# Reading the antibody interface on a C15orf40 homolog

A glutamate in a loop just beyond a helix was the most distinctive residue of this site, ringed by hydrogen-bond donors from the starting antibody. The target was a bilaterian protein annotated as "chromosome LG6 open reading frame, human C15orf40", or possibly one domain of it, and the binder was an antibody Fv. All structures and binding outcomes here came from computational prediction, not measurement.

Target sequence: MPRKQKEVKTPDSGPVTRDKTGSVSITVHAKPGSKHSSITDVSSQAVGVSIAAPPTDGEANTELVRYLAEVLELKKSQISLDKGSRSRDKVIKVDSSLDPEEVLKRLRQAAS

Starting antibody: VH: EVQLVESGGGLIQPGGSLRLSCAASGLILKFNKMSWVRQAPGKGLEWVSVISITGNTYYADSVKGRFTISRDNSKNTLYLQMNSLRAEDTAVYYCARSYMGKVSWGQGTLVTVSS VL: DIQMTQSPSSLSASVGDRVTITCQASQDVDGELNWYQQKPGKAPKLLIYDASKLHTGVPSRFSGSGSGTDFTFTISSLQPEDIATYYCQQSDSLSWTFGQGTRLEIK

Computed backbone of the complex, before any changes:
Amino acid sequence: MPRKQKEVKTPDSGPVTRDKTGSVSITVHAKPGSKHSSITDVSSQAVGVSIAAPPTDGEANTELVRYLAEVLELKKSQISLDKGSRSRDKVIKVDSSLDPEEVLKRLRQAAS
Amino acid sequence: EVQLVESGGGLIQPGGSLRLSCAASGLILKFNKMSWVRQAPGKGLEWVSVISITGNTYYADSVKGRFTISRDNSKNTLYLQMNSLRAEDTAVYYCARSYMGKVSWGQGTLVTVSS
Amino acid sequence: DIQMTQSPSSLSASVGDRVTITCQASQDVDGELNWYQQKPGKAPKLLIYDASKLHTGVPSRFSGSGSGTDFTFTISSLQPEDIATYYCQQSDSLSWTFGQGTRLEIK
């Protein structure tokens, strides 16, 4: 059984990775029904996002995409929900020239 | 209801400096991209600057190096520091916020740069 | 920068006329196109957002259409209170650009 160890930062093992198509993916843990959309934390496993929309899947997913586009300074058409449309655990695909490190940096800046 | 109120305009000589303020209510600045737009008398609208929610700043070429956009999230106030002012900077200055395609505008503050 | 070419630059029409103003973007703006009315001494007033959506409280005689690079703003029946300058604006990029404006007068 593997022992619990402090995880060393690597570009390919965090909540923001590159998929096989070359697109950047963000692992998101979503909390709908908030007053304001915000990045609540950035862990080694997921980016926590409060969503200023009702918990109905369509509205929360739309606001999540809109909010992440604002944070990343990209068009909404460059941000899509890849997995987890009916789940709080989501994967977001980013269609841009940004690398995972730059995406992670912008997410952390929004968290502060 | 979003309200944006600009202040700090006035008459200044060329080469002078002026700081504009935009007090916001009905929104929280740290969650919003905020912009400055100006309009010279009798002229059209010209984008000046924007600050993103991550704090990155961008400027029109006509003001780059002379103007600085900033915000104080604790006061919910946006600023435009204008240095090395020129006659062509004479305009009404608006702060603005885009949300879901809609743009909210303040009423503007007049800056006049003349000898 | 995305250039916005607005036409015509000025227009004179009679009450009741249909008025059309066009706006052409130098590149596709994904429908991120607003129309404003501005009266002297006032801030721009949003009429149409996202190319075709009527902003709350705006009379239904105002409408917008278009996509990509070509956009049209229409007043179906001109009223005396519609004397103003009209602007298109793209919001697709962080650096907004505006058309040069159309000054509308009543005969």
């Amino acid at each position: 059984m593997p022992r619990k160890q402090k995880e060393v930062k690597t570009p390919d093992s965090g909540p923001v990775t590159r998929d096989k198509t070359g697109s950047v993916s963000i692992t998101v843990h979503a909390k709908p029904g908030s007053k304001h959309s915000s990045i609540t934390d950035v862990s080694s496993q997921a980016v926590g996002v409060s969503i200023a929309a009702p918990p109905t899947d369509g509205e929360a997913n739309t606001e999540l995409v809109r909010y992440l586009a604002e944070v990343l300074e990209l068009k909404k058409s460059q941000i899509s929900l890849d997995k987890g449309s009916r789940s709080r655990d989501k994967v977001i695909k980013v269609d841009s020239s940004l690398d995972p490190e730059e995406v992670l940096k912008r997410l952390r800046q929004a968290a502060s | 209801e979003v309200q944006l109120v600009e202040s700090g305009g006035g008459l200044i000589q060329p080469g002078g400096s002026l700081r504009l303020s935009c007090a916001a209510s009905g929104l929280i600045l740290k969650f919003n991209k905020m912009s400055w737009v100006r309009q010279a008398p009798g002229k059209g609208l010209e984008w000046v600057s924007v600050i993103s929610i991550t704090g990155n700043t961008y400027y029109a070429d006509s003001v780059k190096g002379r103007f600085t956009i900033s915000r104080d999230n604790s006061k919910n106030t946006l600023y435009l520091q204008m240095n090395s002012l020129r006659a062509e900077d004479t305009a009404v200055y608006y702060c603005a916020r885009s949300y879901m395609g809609k743009v909210s505008w303040g009423q503007g503050t007049l800056v006049t740069v003349s000898s | 920068d995305i250039q916005m070419t607005q036409s015509p630059s000025s227009l004179s029409a009679s009450v009741g006329d249909r008025v059309t103003i066009t706006c052409q973007a130098s590149q596709d703006v994904d429908g991120e196109l607003n129309w404003y009315q501005q009266k002297p001494g006032k801030a721009p007033k949003l009429l149409i957002y996202d190319a075709s959506k009527l902003h709350t409280g705006v009379p239904s005689r105002f409408s917008g259409s278009g996509s990509g690079t070509d956009f049209t703003f229409t007043i179906s029946s001109l009223q005396p209170e519609d004397i103003a300058t009209y602007y298109c604006q793209q919001s697709d990029s962080l650096s907004w650009t505006f058309g040069q404006g159309t000054r509308l007068e009543i005969k």

Numbering runs sequentially along each chain, without an antibody numbering scheme. Binder residues carry the prefix VH or VL, and unprefixed residues belong to the target.

The glutamate was Glu73, and its donors were VH Ser52, VH Thr54, VH Asn56 and VH Tyr58, all in CDR-H2. The preceding helix presented Arg66, Tyr67, Glu70 and Val71 to VH, while VL met Lys75 and Lys76 on the other side of Glu73. Each trial modified the running best and was compared with it.

## The Arg66 and His36 flank

Trial 1 made the mutation VH M100Q in CDR-H3, where the methionine had rested against Arg66. Predicted affinity increased, and the variant became the running best. Glutamine kept that contact, while the salt bridge from VH Lys33 to Glu70 and the contact of VH Ile53 with Val71 disappeared. An amide may suit this charged helix face better than a thioether, but the contacts did not explain the gain.

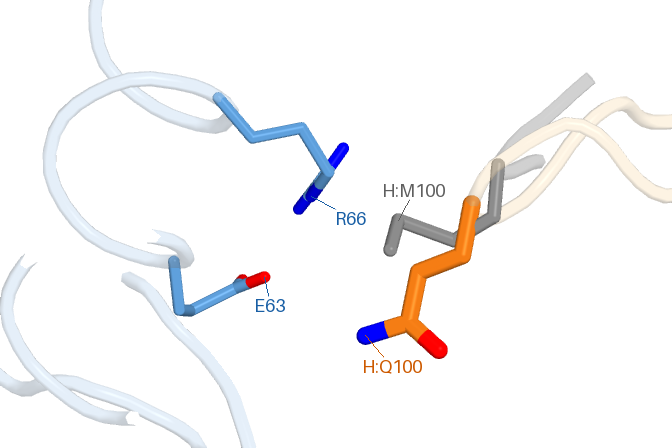
VH M100Q beside Glu63 and Arg66, with the old side chain gray, the new one orange and target residues blue. Each close-up shows one of several predicted models, with close polar atoms joined by dashes; the text goes by what most predictions agree on, which may be fewer bonds.

Trial 2 tested VH I28M in CDR-H1, replacing an isoleucine that lay against the loop residue His36. The mutation was predicted to be harmless, though no improvement, and was not kept. Methionine only grazed His36, and the bridge from VH Lys33 to Glu70 returned. Either close contact here mattered little or the two changes offset each other.

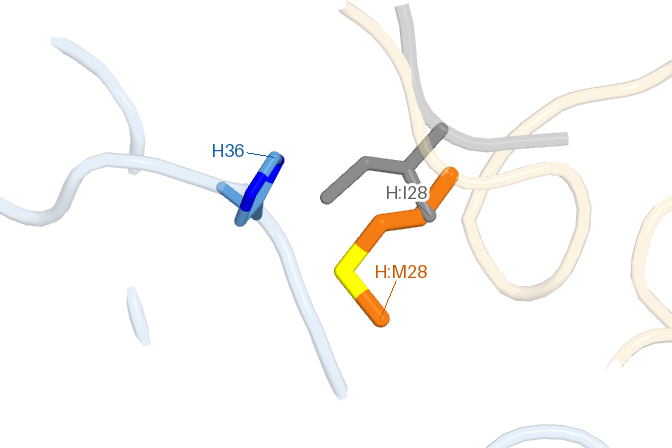
VH I28M next to His36.

## The loop from Glu73 to Ser77

Trial 3 combined VH S52T with VL L94R in CDR-L3. The serine had hydrogen-bonded to Glu73, which the leucine scarcely reached. The calculation favored the pair, and both were carried forward. VL Arg94 formed a salt bridge with Glu73 despite lying near the like-charged Arg106, whereas VH Thr52 made only slight contact. VL Asp28 and VL Asp30 gained hydrogen bonds to Lys75 and Ser77, though VH Thr54 lost its bond to Glu73 and VL Glu32 its bridge to Lys76. Charge pairing with Glu73 was a plausible cause, but the trial did not separate the mutations.

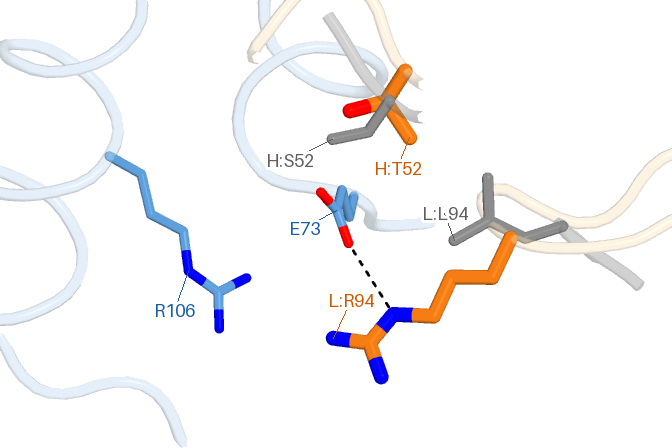
VL L94R and VH S52T with Glu73 and Arg106.

Trial 4 introduced VL E32H in CDR-L1, where the glutamate still leaned on Lys76. Predicted affinity decreased sharply, so glutamate stayed. Histidine hardly met Lys76, and the hydrogen bonds from VL Asp28 and VL Asp30 were lost. Removing a negative charge beside the lysine probably loosened this whole edge.

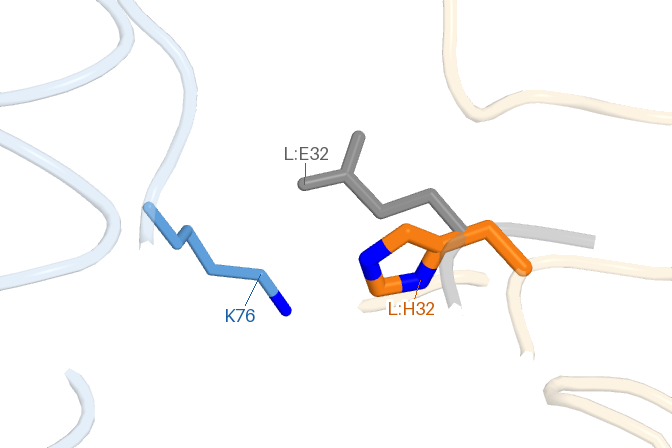
VL E32H opposite Lys76.

Trial 5 shortened the same Lys76-facing glutamate with VL E32D. Predicted affinity was essentially unchanged, and the running best stood. Aspartate formed a salt bridge with Lys76, and VH Gln100 gained a hydrogen bond to the Ala52 backbone. Charge seemed to matter more here than exact length.

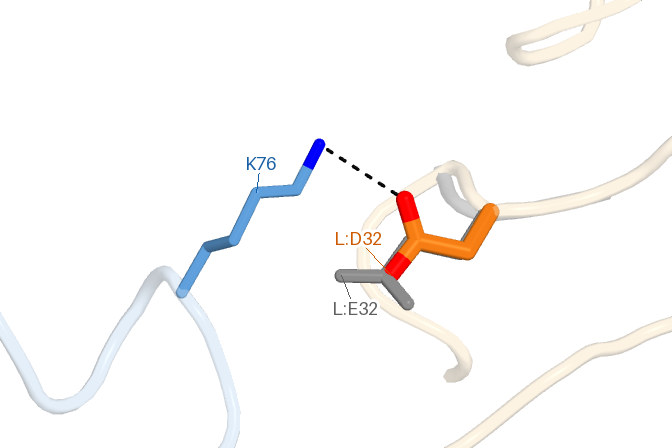
VL E32D opposite Lys76.

Trial 6 put an aromatic side chain in place of that glutamate, with VL E32Y. This was predicted to be very harmful and was dropped. The complex could not be modelled with confidence, so no new contacts could be read. Together, the substitutions suggested that Lys76 preferred an acid to a largely uncharged ring.

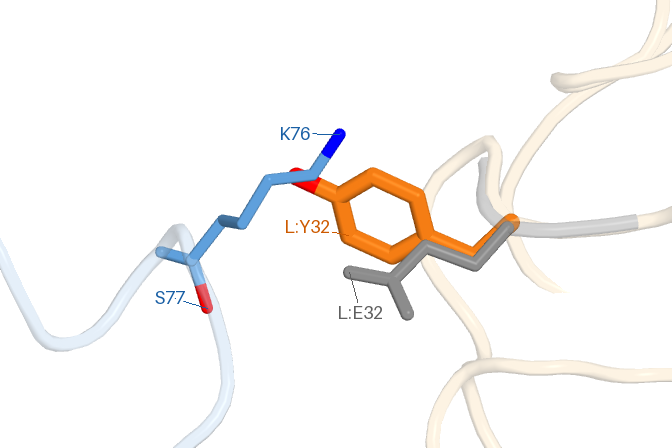
VL E32Y laid onto the earlier design's pose, with Lys76 and Ser77.

Trial 7 paired VH Y58R with VH Y99K. VH Tyr58 had lain against Glu73 and hydrogen-bonded to it, while VH Tyr99 in CDR-H3 had only brushed Ala52. The calculation strongly disfavored the pair, and neither was kept. VH Arg58 made a salt bridge to Glu73, but VL Arg94 lost its own and sat near Lys75. VH Lys99 found no stable partner. The arginines may have competed for one carboxylate, although losing either aromatic ring could also have been responsible.

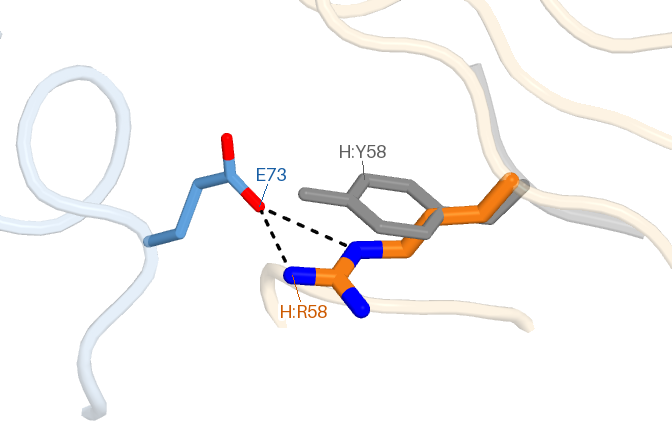
VH Y58R at Glu73.

## The patch between the helices and its rim

Trial 8 made VH T54I in CDR-H2. The threonine had touched Val71, Gln109 and Ala110, with a backbone-mediated hydrogen bond to Gln109. The mutation was predicted to be helpful and joined the running best. Isoleucine nestled against Glu73, Arg106, Gln109 and Ala110. VH Thr52 now hydrogen-bonded to Glu73 and VH Lys33 again bridged to Glu70, although VL Asp28 and VL Asp30 lost their hydrogen bonds. A larger branched hydrocarbon probably fitted better against the alanine and the aliphatic stems of the surrounding polar residues.

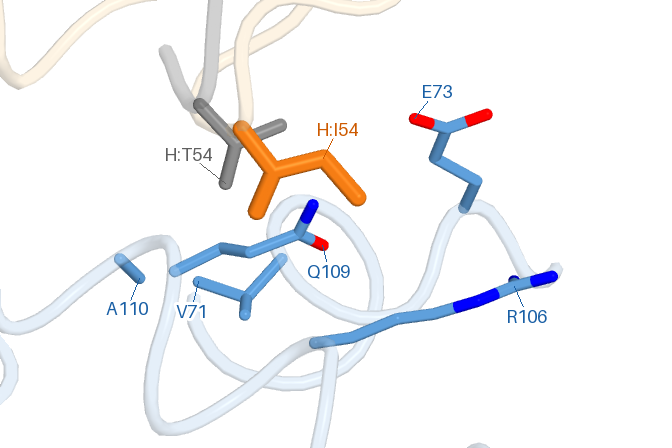
VH T54I among Val71, Glu73, Arg106, Gln109 and Ala110.

Trial 9 tried VH K30Q in CDR-H1, where the lysine had glancing contact with Ser112 at the end of the target chain. Predicted affinity decreased, and lysine was retained. Glutamine had no lasting contact. Although VH Gln100 and VL Asp30 gained interactions, VH Phe31 left Ser38, VH Ile53 left Val71 and VH Tyr99 left Arg66. The lysine may have helped position VH, but its own faint contact did not account for the loss.

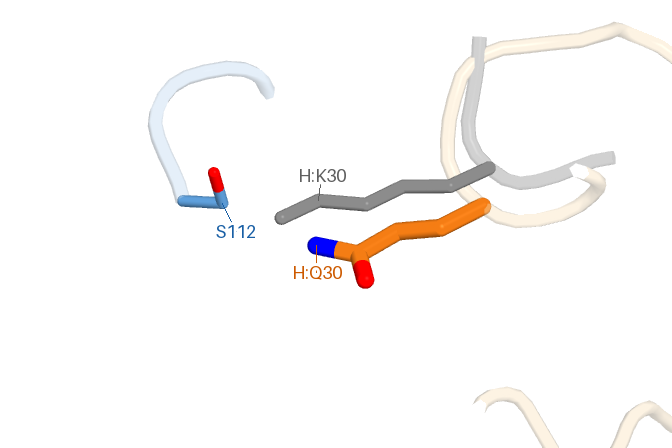
VH K30Q near Ser112.

## Lys75 and the helix face around Glu70

Trial 10 lengthened an acid in CDR-L3 with VL D92E. The aspartate had lain along Lys75 and formed a salt bridge with it. The calculation neither favored nor disfavored the mutation, which was not adopted. Glutamate preserved the bridge without the close packing, suggesting that the flexible lysine could accommodate either acid.

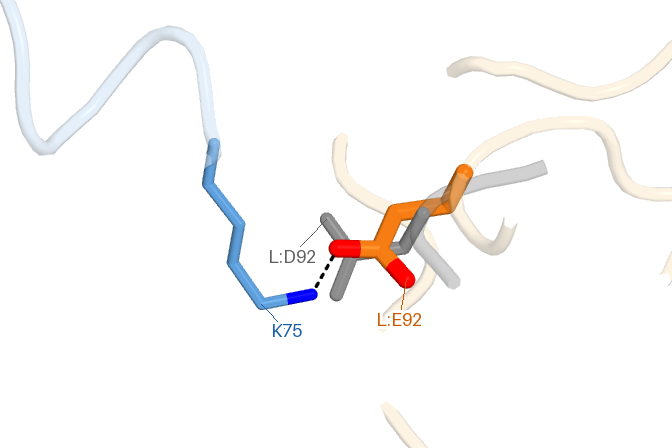
VL D92E facing Lys75.

Trial 11 tested VH I53L in CDR-H2, where isoleucine sat on Tyr67, Glu70 and Val71. The swap was predicted to be harmless but brought no gain, so isoleucine remained. Leucine kept Tyr67 and Glu70 but not Val71. Elsewhere, VH Gln100 gained contacts with Ala52 and Glu63, while VL Asp92 lost its salt bridge. This spot apparently accepted either shape of aliphatic side chain.

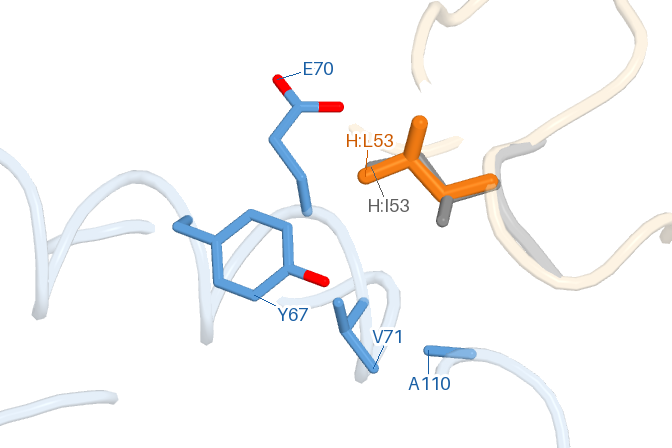
VH I53L with Tyr67, Glu70, Val71 and Ala110.

Trial 12 joined VH K33N in CDR-H1 with VH Y99F. The lysine had formed a salt bridge with Glu70, and the tyrosine had rested on Arg66. Predicted affinity increased, and both mutations entered the running best. VH Asn33 lay against Glu70, and VH Phe99 covered Glu63 as well as Arg66. VH Ile53 also reached Ala110, and VH Gln100 met Glu63. Closer packing along the helix may have outweighed a salt bridge that had come and gone between models, but neither mutation could be credited alone.

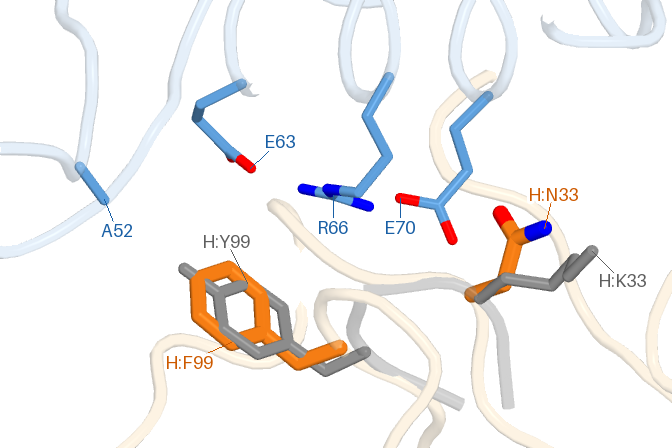
VH Y99F and VH K33N with Ala52, Glu63, Arg66 and Glu70.

## Contacts at His36, Glu73 and Ala110

Trial 13 combined VH I28G with VL R94N, replacing the isoleucine against His36 and the arginine bridged to Glu73. The pair was predicted to be very harmful and was discarded. Each new residue only skimmed its former partner, and contacts from VH Ile53 to Glu70, VH Ile54 to Val71 and VH Phe99 to Arg66 vanished. The missing salt bridge was a likely contributor, though glycine could also have made CDR-H1 more flexible.

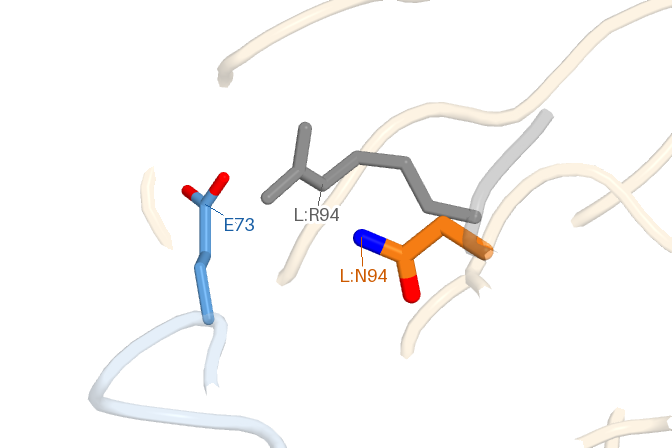
VL R94N near Glu73.

Trial 14 made VH I54M, where isoleucine now touched Val71, Glu73, Arg106, Gln109 and Ala110. The calculation strongly disfavored it, and isoleucine stayed. The antibody shifted on the target, leaving methionine without a consistent contact, and packing on Tyr67, Glu73 and Arg66 was lost elsewhere. Hydrophobicity alone seemed insufficient: threonine and isoleucine both branch at the beta carbon, and the longer, unbranched methionine probably fitted poorly.

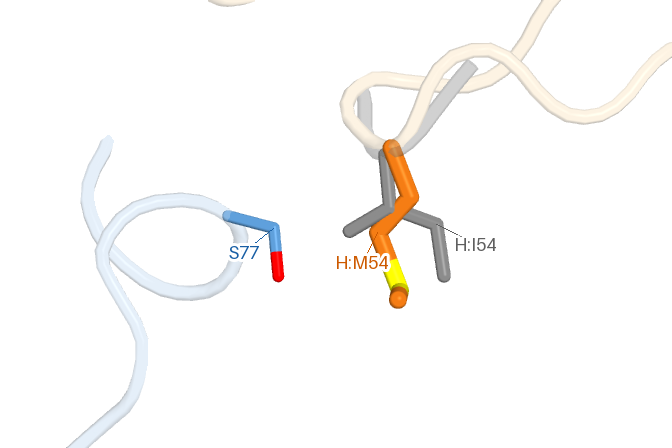
VH I54M with the old binder laid onto the new pose and Ser77 drawn.

Trial 15 changed the arginine bridged to Glu73 by itself, with VL R94Y. Predicted affinity decreased steeply, and the mutation was rejected. The pose moved, and tyrosine held no steady contact with the target. Since leucine and asparagine had also engaged Glu73 poorly, a long cationic side chain appeared to suit this position best.

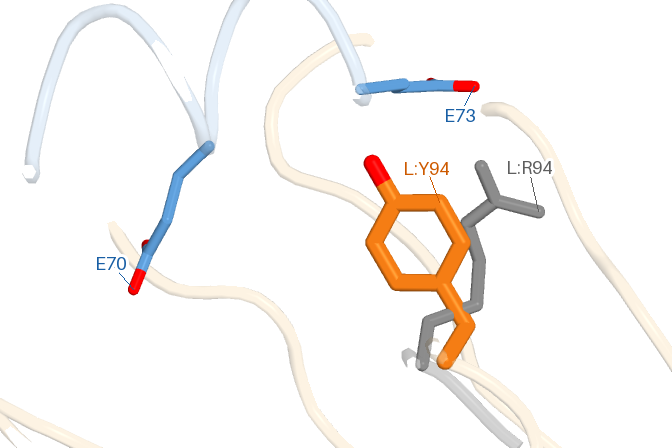
VL R94Y with Glu70 and Glu73.

## What the site favors

The best design overall came from trial 12 and carried VH K33N, VH S52T, VH T54I, VH Y99F, VH M100Q and VL L94R. Its interface was modelled with confidence, and its predicted affinity was far above that of the starting antibody.

Final antibody: VH: EVQLVESGGGLIQPGGSLRLSCAASGLILKFNNMSWVRQAPGKGLEWVSVITIIGNTYYADSVKGRFTISRDNSKNTLYLQMNSLRAEDTAVYYCARSFQGKVSWGQGTLVTVSS VL: DIQMTQSPSSLSASVGDRVTITCQASQDVDGELNWYQQKPGKAPKLLIYDASKLHTGVPSRFSGSGSGTDFTFTISSLQPEDIATYYCQQSDSRSWTFGQGTRLEIK

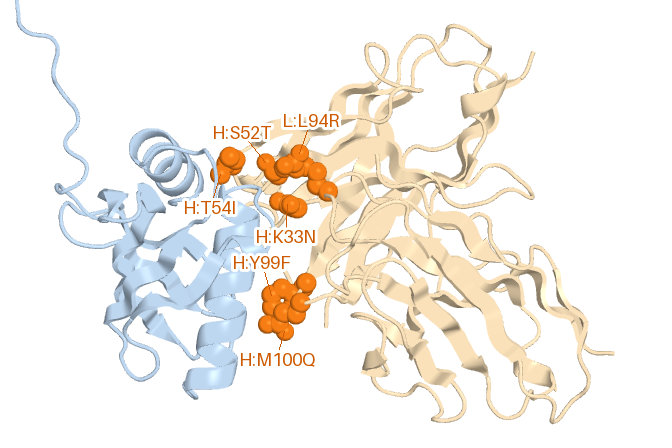
The final complex, with the target pale blue, the binder pale orange and the side chains that differ from the start as orange spheres.

The predictions favored surrounding Glu73 with neutral hydrogen-bond donors, VH Thr52, VH Asn56 and VH Tyr58, plus a salt bridge from VL Arg94. They favored branched hydrocarbons between the helices: isoleucine at VH 54, and isoleucine or leucine at VH 53. Acids of either length at VL 92 and VL 32 suited Lys75 and Lys76. Along Glu63, Arg66 and Glu70, the favored combination was neutral, with VH Phe99, VH Gln100 and VH Asn33. VH Ile28 and VH Phe31 covered the His36 edge.

The calculation disfavored histidine or tyrosine at VL 32, methionine at VH 54, tyrosine at VL 94 and glutamine in place of VH Lys30. It also disfavored two pairs whose members were not tested separately: VH Arg58 with VH Lys99, and VH Gly28 with VL Asn94.